# Designing a minibinder against RecX

The site studied here, on regulatory protein RecX from candidate division NC10, posed a problem of charge. Its mostly helical surface was crowded with arginines and lysines, interspersed with a few nonpolar side chains and glutamates. A binder had to accommodate all of these on one face.

Target sequence: MEQQPQRLRPQGSRDRDLVGSTLDRRTEGRLSRTKASLKAKPPDAAYRVGVRLLTVRDRTRAELARLLAVRGFDRADSQVALDRLQEQGYLDDRRFATTWARSRLRTKPMGSYRLGKELEVKGVEEQLVREVLGDLYEEGEEPAARRAMAGKLSVLGRLPASARTLRVARFLQRRGFSSEMIWRLLHEEQQG

Starting binder, 64 residues in three helices: MLTEEDKEFVDEYDENGGEEEYLDNKDDYIDEIDDDDDAEEALKKLKEMEEEYQEYMDIYEKAQ

The two are predicted to dock like this:
């Protein structure tokens, strides 16, 4: 029922821990227990939280650092945890950028400009973004652009050719394809 | 310091896909807008999506 569980609490001191470090308040009134009040968390707590967050999905170092900060870990503990995760290979920005971007492009075709912006939002460093995009678009944007255009055309109803062209052009521009690519594909569509 | 509500918001937002989901939802909405749709209503919806994302990002700034 609604009233038990949340309240719910098994007894025991665990419920008090949920009160936002309430247990730490007691050290203020006692002898020199500042070490206890300052060290409520185990030495490897940030590392273990990081492992858990990585089981949800792969992440960049920058994203994981932000999530650890929200969880209340200080910078020093977070950096130690992140270094350990990186040394173990559980955190690897190049792997993230390569695998995430490849999968992203497969499921949502877009141009290199937009995919680069999305990688930057994920916290991938600019130089690594350039390297990953260079590999992904080695043969150009055309395969992704054709897939994006075909998908958009399949959902457009019957329209005059000029209206279809305009809507497809705007859509491809939002997907980050270059103007040269867009113009070329639209010219081919009109002739075919 | 962050409140418990702030932490819950970030956790839920992140578990729902975080930044990637925001970008996808915005893109999907823009792709569905018809020329006949009310432009003012569309702009309001887009602004609401952006404000929620900005709240997510602002919480990170407070955590630093």
């Amino acid at each position: 029922m609604e009233q038990q569980p949340q309240r719910l609490r098994p007894q025991g001191s665990r419920d008090r821990d949920l009160v936002g470090s309430t247990l730490d308040r007691r050290t203020e009134g006692r002898l020199s227990r500042t070490k206890a009040s300052l060290k409520a968390k185990p030495p490897d707590a940030a590392y273990r939280v990081g492992v858990r967050l990585l089981t949800v999905r792969d992440r960049t170092r920058a994203e994981l650092a932000r999530l650890l900060a929200v969880r209340g870990f200080d910078r020093a503990d977070s950096q130690v945890a992140l270094d350990r995760l990186q040394e173990q290979g559980y955190l690897d920005d190049r792997r993230f950028a390569t695998t995430w971007a490849r999968s992203r492009l497969r499921t949502k075709p877009m141009g290199s400009y937009r995919l680069g912006k999305e990688l930057e939002v994920k916290g991938v460093e600019e130089q690594l973004v350039r390297e990953v995009l260079g590999d992904l678009y080695e043969e150009g944007e055309e395969p992704a652009a054709r897939r994006a255009m075909a998908g958009k055309l399949s959902v457009l109803g019957r329209l005059p050719a000029s209206a279809r062209t305009l809507r497809v052009a705007r859509f491809l521009q939002r997907r980050g394809f270059s103007s040269e690519m867009i113009w070329r594909l639209l010219h081919e569509e009109q002739q075919g | 310091m962050l409140t418990e509500e702030d932490k819950e918001f970030v956790d839920e937002y992140d578990e729902n896909g975080g930044e990637e989901e925001y970008l996808d939802n915005k893109d999907d909405y823009i792709d569905e807008i018809d020329d006949d749709d009310d432009a003012e209503e569309a702009l309001k919806k887009l602004k609401e999506m952006e404000e929620e994302y900005q709240e997510y990002m602002d919480i990170y700034e407070k955590a630093q």

Every structure and outcome below came from a model's prediction, and none from an experiment. Each trial made swaps in the working design, the best binder up to that point. Swapped residues belong to the binder, and the partners they touched belong to the target.

## 1. D14L/E20R/D35L

Asp14, in helix 1, formed salt bridges with Arg57 and Arg59. In helix 2, Glu20 paired with Arg104 and Lys122 and hydrogen-bonded to Trp100, while Asp35 paired with Arg167.

The variant was predicted to bind less avidly than the working design and was dropped. It could not be placed reliably on the target. Removing acids and adding an arginine probably spoiled the charge match, though no single swap could be blamed.

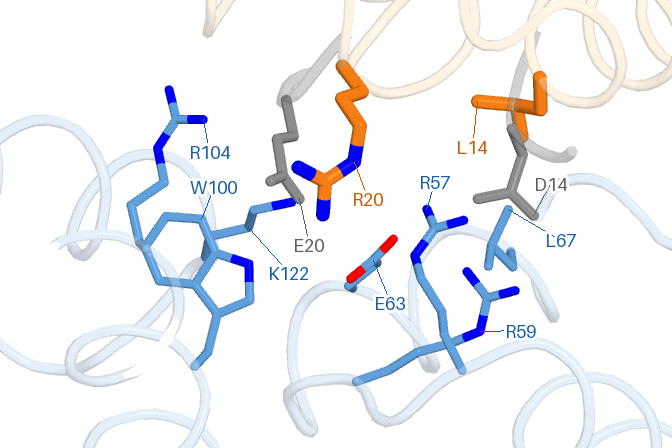
E20R and D14L, overlaid on the earlier pose near Arg57, Arg59, Trp100 and Lys122, with old side chains gray, new ones orange and target residues blue. Here and below, any dashes link polar atoms that lie close in one sampled model; the discussion ignores those that don't recur across predictions.

## 2. D31L

Asp31, in helix 2, bridged to Arg174 and Arg175, lay against Phe171 and shared a backbone hydrogen bond with Lys152.

The model gave a looser binder than the working design, and the swap was discarded. No dependable pose emerged. Leucine might have suited Phe171, but it presumably left the arginines without a counter-charge.

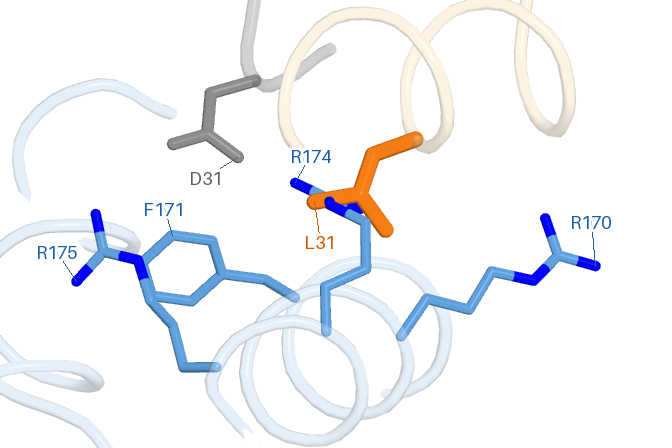
D31L, overlaid on the earlier pose beside Phe171, Arg174 and Arg175.

## 3. L2W/Y60A

Leu2, in the N-terminal loop, touched Val70. Tyr60, in helix 3, rested on Arg66, Leu67 and Val70.

Predicted affinity stayed about the same, so the working design stood. In a shifted pose, the new tryptophan spread from Ala69 to Gly72, while the alanine only grazed Arg66 and Val70. A gain at one position may have offset a loss at the other.

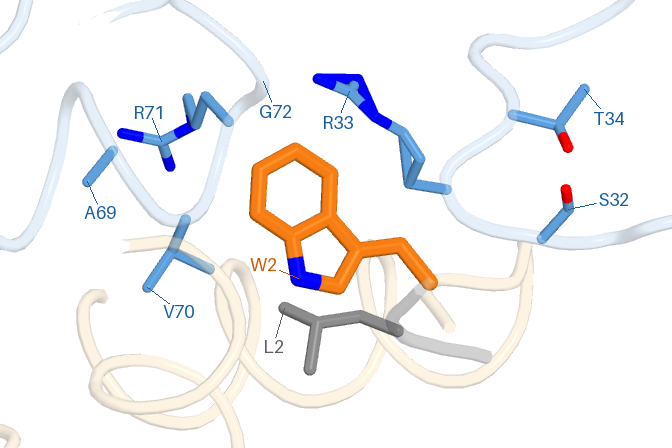
L2W beside the target's Ala69, Val70, Arg71 and Gly72.

## 4. I59V

Ile59, in helix 3, only brushed Val70.

The I59V variant was expected to bind less avidly than the working design and was set aside. Its placement on the target was uncertain. So faint a contact did not explain the result; the isoleucine may have supported the binder's own fold.

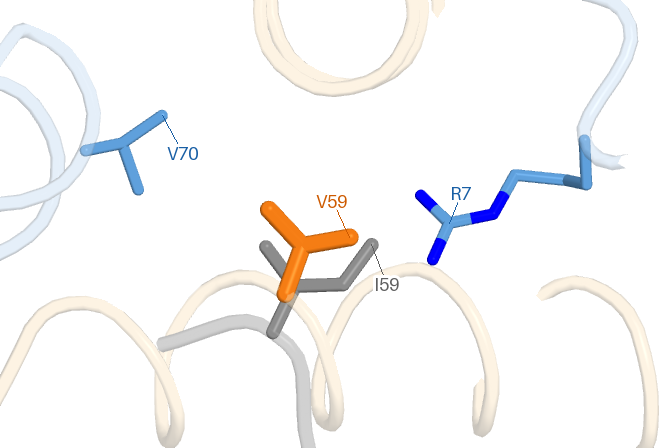
I59V with the target's Val70 and Arg7.

## 5. E20D

Glu20 lay against Trp100, hydrogen-bonded to it, and reached both Arg104 and Lys122.

This swap produced a tighter predicted binder, which became the working design. Asp20 kept the Trp100 hydrogen bond and the Lys122 salt bridge but let go of Arg104. The pose shifted, bringing the binder's Leu23 onto Trp100 and moving its Asp34 from Arg167 to Arg174. The shorter acid probably let helix 2 settle better while preserving the charge.

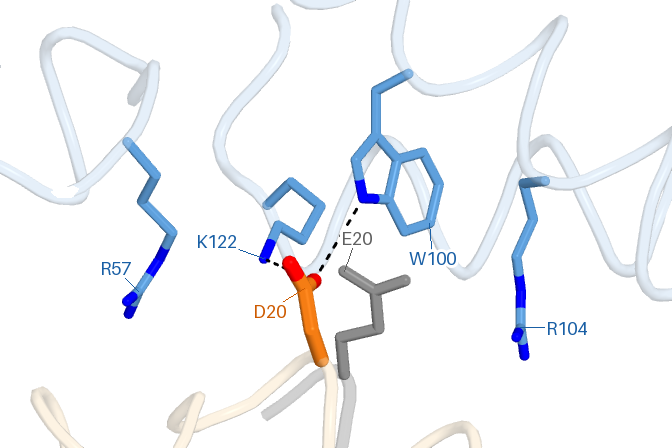
E20D among the target's Arg57, Trp100, Arg104 and Lys122.

## 6. E15L

Glu15, in helix 1, had no lasting contact with the target.

Computed affinity rose above that of the working design, and the swap was kept. Leu15 made no lasting contact either. The pose moved, with the binder's Glu19 gaining a salt bridge to Lys122 and its Asp27 losing one to Lys108. The benefit seemed indirect, and the contacts left its cause open.

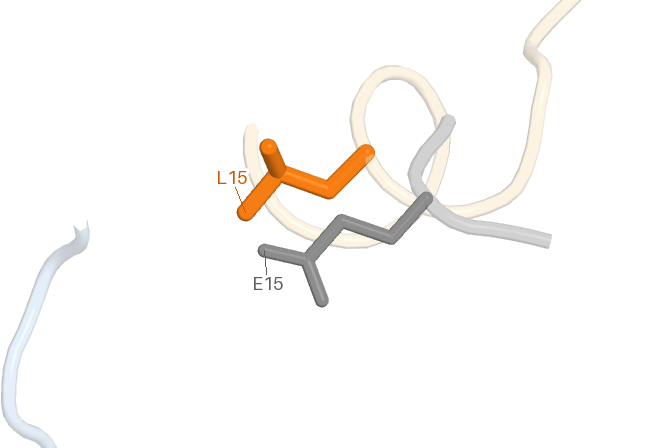
E15L, with no target residue near enough to be drawn.

## 7. Y53F/Y60L/E61D

All three positions lay in helix 3. Tyr53 grazed Val121, Tyr60 covered Arg66, Leu67 and Val70, and Glu61 had no regular partner.

The variant was predicted to bind more avidly and replaced the working design. Leu60 touched only Arg66, and neither Phe53 nor Asp61 held a steady contact. This did not account for the gain, but it suggested that an aromatic ring at position 60 was dispensable.

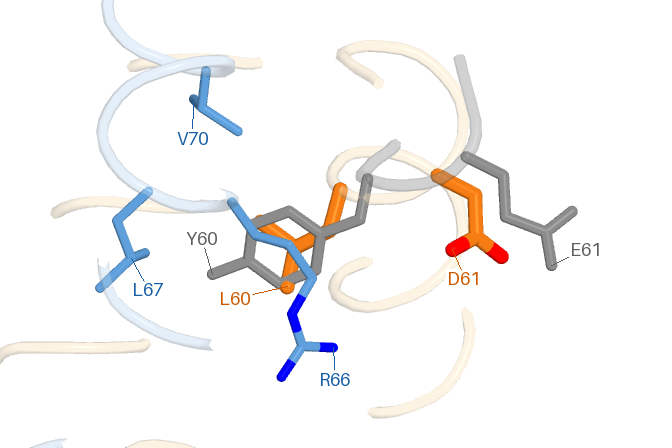
Y60L and E61D near the target's Arg66, Leu67 and Val70.

## 8. G18L/I30Y/M49A

In helix 2, Gly18 skimmed Arg57 and Ile30 leaned on Arg174. Met49, in helix 3, did not engage the target.

The result was modelled as a looser binder than the working design and was not kept. Tyr30 stayed on Arg174, while Leu18 and Ala49 found no partner. The pose shifted, costing the binder's Asp14 its backbone hydrogen bond with Arg57 and pulling its Asp20 and Leu23 off Trp100. Trimming Met49 might have disturbed the binder's internal packing, but that swap was not tested alone.

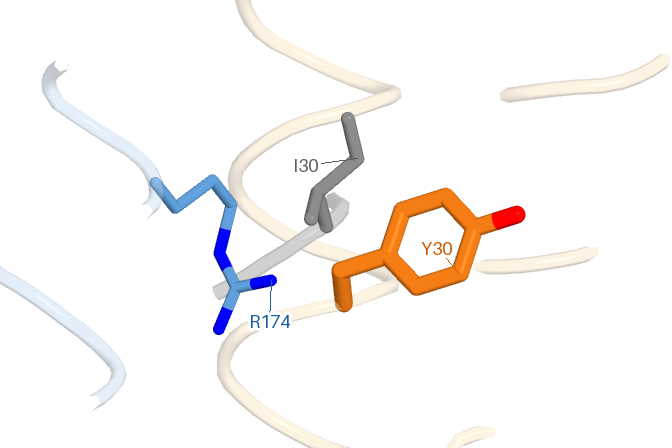
I30Y beside the target's Arg174.

## 9. L23F/D36G

Leu23, in helix 2, sat on Trp100. Asp36, in the following loop, made only glancing contact with Arg167.

Predicted affinity was higher than the working design's, and both swaps were carried forward. Phe23 lay across Trp100, Glu118 and Val121 and shared a backbone hydrogen bond with Arg104, although the binder's Asp20 lost its hydrogen bond to Trp100. Gly36 had no steady partner. The broad ring plausibly covered this partly nonpolar patch better, but the glycine may also have contributed.

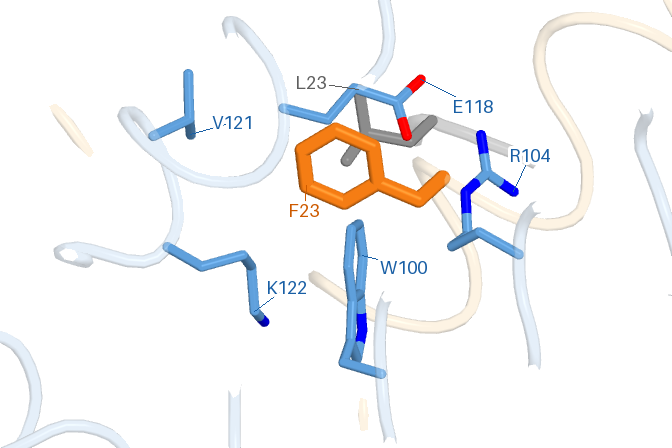
L23F with the target's Trp100, Arg104, Glu118, Val121 and Lys122.

## 10. N16T/G18L/E19S/I30Y

Asn16, in helix 1, and Gly18 had no steady partners. Glu19, in helix 2, paired with Lys122 but sat close to the like-charged Glu63. Ile30 rested on Arg174.

The variant was expected to bind more avidly and became the working design. Ser19 hydrogen-bonded to Arg57, Tyr30 lay on Arg174, and Thr16 and Leu18 stayed uninvolved. The binder's Asp20 came against Arg57, though also near Glu63. A neutral residue at position 19 may have eased repulsion. G18L and I30Y had also appeared in trial 8, so their value could not be judged apart from their companions.

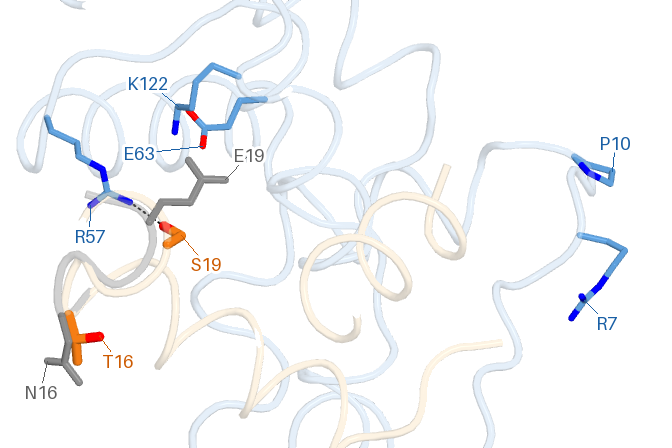
E19S and N16T near the target's Arg57, Glu63 and Lys122.

## 11. A63M

The binder's Ala63, in helix 3, nestled against Ala69 and Val70.

The swap gave a much looser predicted binder than the working design and was rejected. Met63 lay on Arg66 instead, and the pose shifted. The binder's Leu2 left Val70, its Asp11 lost Arg71, and its Asp14 lost the backbone hydrogen bond with Arg57. Methionine was probably too large for this close fit.

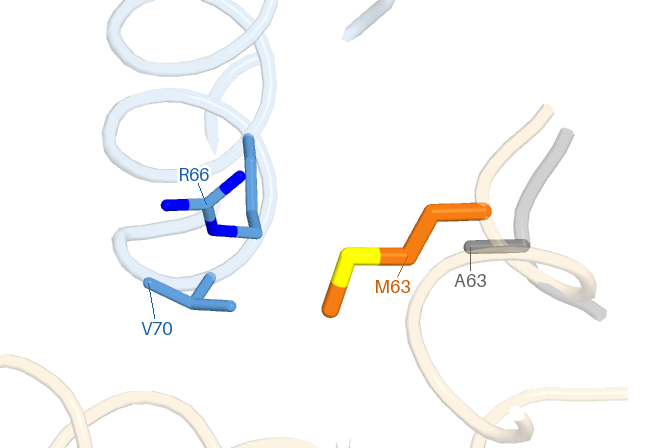
A63M near Arg66 and Val70, with the old binder overlaid on the new pose.

## 12. S19G/D20G/F23Y/A63Y

Ser19 hydrogen-bonded to Arg57, and Asp20 bridged Arg57 and Lys122. Phe23 covered Trp100, Glu118, Val121 and Lys122, while Ala63 touched Ala69 and Val70.

Computed affinity fell far below that of the working design, which was retained. The glycines barely reached the target, Tyr23 lost Val121, and Tyr63 only skimmed Ala69 and Val70. Lost polar contacts, a floppier helix 2 and bulk at position 63 could each have contributed.

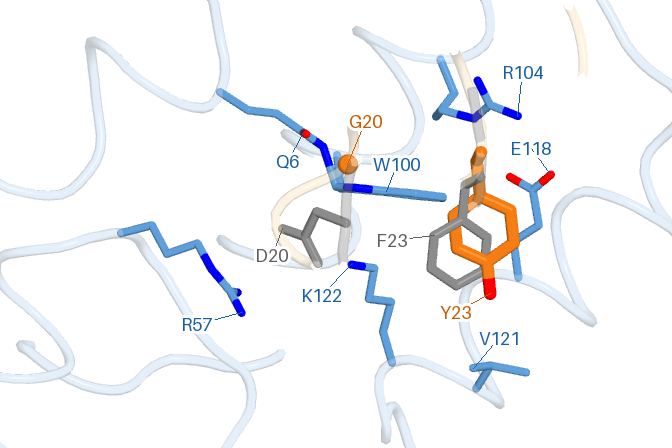
F23Y and D20G near the target's Arg57, Trp100, Val121 and Lys122.

## 13. D20Y/I59G

Asp20 lay against Trp100 and paired with Arg57 and Lys122. Ile59 lightly touched Val70.

The variant was predicted to bind far less avidly than the working design and was dropped. It took a different pose, in which Tyr20 hydrogen-bonded to Arg57 and touched Trp100 and Lys122, while Gly59 grazed Arg66. Tyrosine could not form the salt bridges, and glycine may have destabilized helix 3.

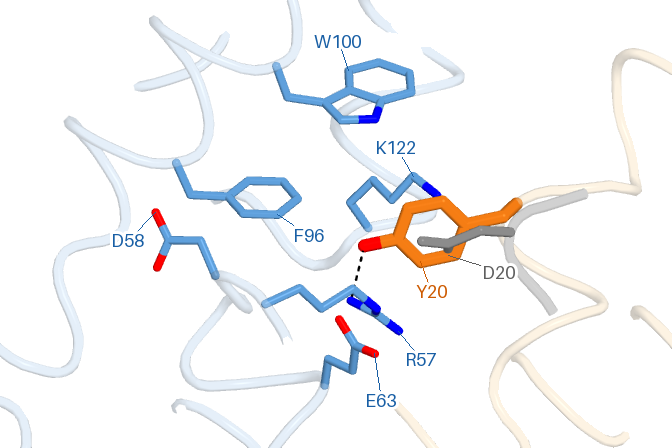
D20Y among the target's Arg57, Phe96, Trp100 and Lys122.

## 14. Y30M

Tyr30 rested on Arg174.

The result was modelled as about as tight a binder as the working design, which stayed in place. Met30 made the same contact, and the binder's Asp27 and Asp31 gained salt bridges to Arg174. Isoleucine, tyrosine and methionine had all lain against this arginine, suggesting a tolerant position.

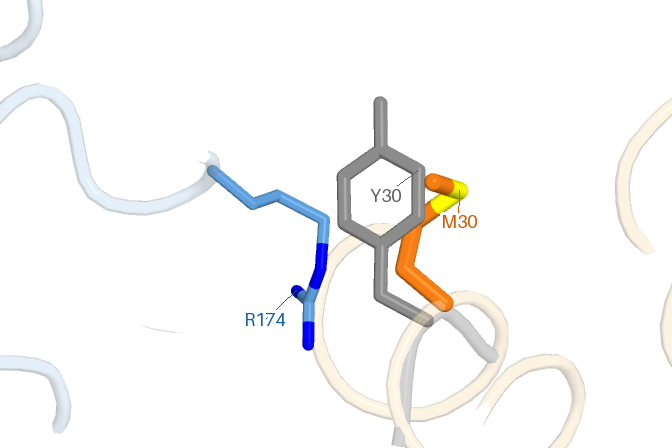
Y30M beside the target's Arg174.

## 15. D20F/D24E/I59T

Asp20 paired with Arg57 and Lys122. Asp24, in helix 2, bridged to Arg104 and shared a backbone hydrogen bond with Lys108. Ile59 brushed Val70.

Predicted affinity was far lower than the working design's, and the swaps were discarded. Phe20 touched Arg57, Phe96 and Trp100, Glu24 paired with Arg104 and Lys108, and Thr59 lost touch with the target. The new contacts apparently could not make up for losing the acid at position 20, the isoleucine at 59, or both.

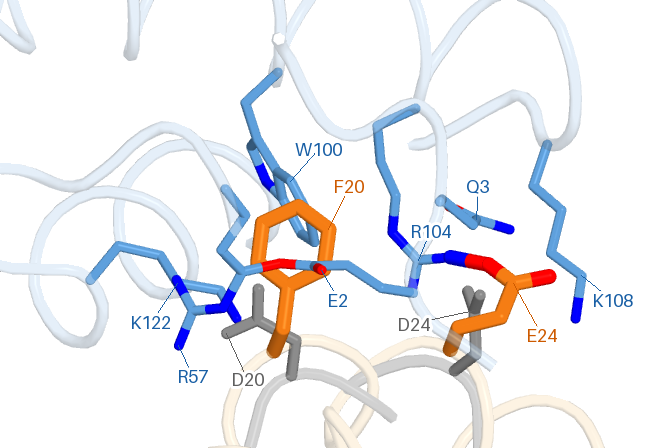
D20F and D24E near the target's Arg57, Trp100, Arg104 and Lys108.

## What the predictions favored

The best design came from trial 10. It carried E15L/N16T/G18L/E19S/E20D/L23F/I30Y/D36G/Y53F/Y60L/E61D and was predicted to bind far better than the start, with a confidently modelled interface.

Final sequence: MLTEEDKEFVDEYDLTGLSDEYFDNKDDYYDEIDDGDDAEEALKKLKEMEEEFQEYMDILDKAQ

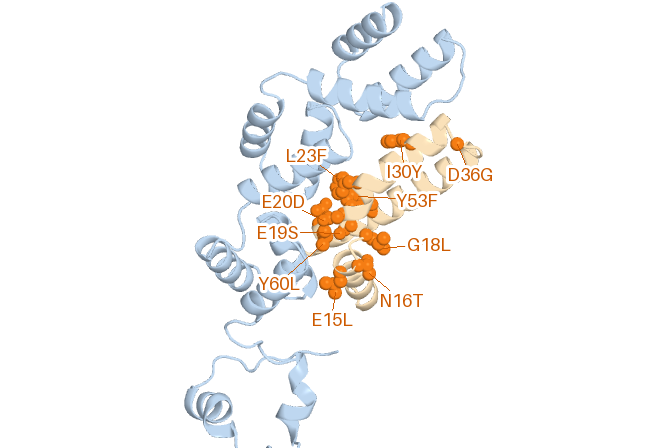
The final complex, with the target pale blue, the binder pale orange and side chains changed from the start as orange spheres.

The predictions favored a binder that met the target's basic residues with acids. In helix 1, Asp11 paired with Arg71, and Asp14 with Arg57 and Arg59. In helix 2, Asp20 bridged Arg57 and Lys122, and aspartate was preferred there to glutamate. The binder's Asp24, Asp27, Asp28, Asp34 and Asp35 served the basic stretch from Arg104 to Arg175. Asp31 had no clear partner in the final model, but leucine there had fared poorly in the starting design.

Among uncharged residues, the best model had serine at binder position 19 and phenylalanine at 23, over the target's Trp100 and Val121. Position 30 accepted tyrosine or methionine. Around the target's Val70, the binder's Leu2 and Val10 supplied nonpolar contact, and its position 63 favored a small side chain.

The predictions argued against bulk at binder position 63, shortening Ile59, and removing the acid at position 20, although that last change was only tested alongside others.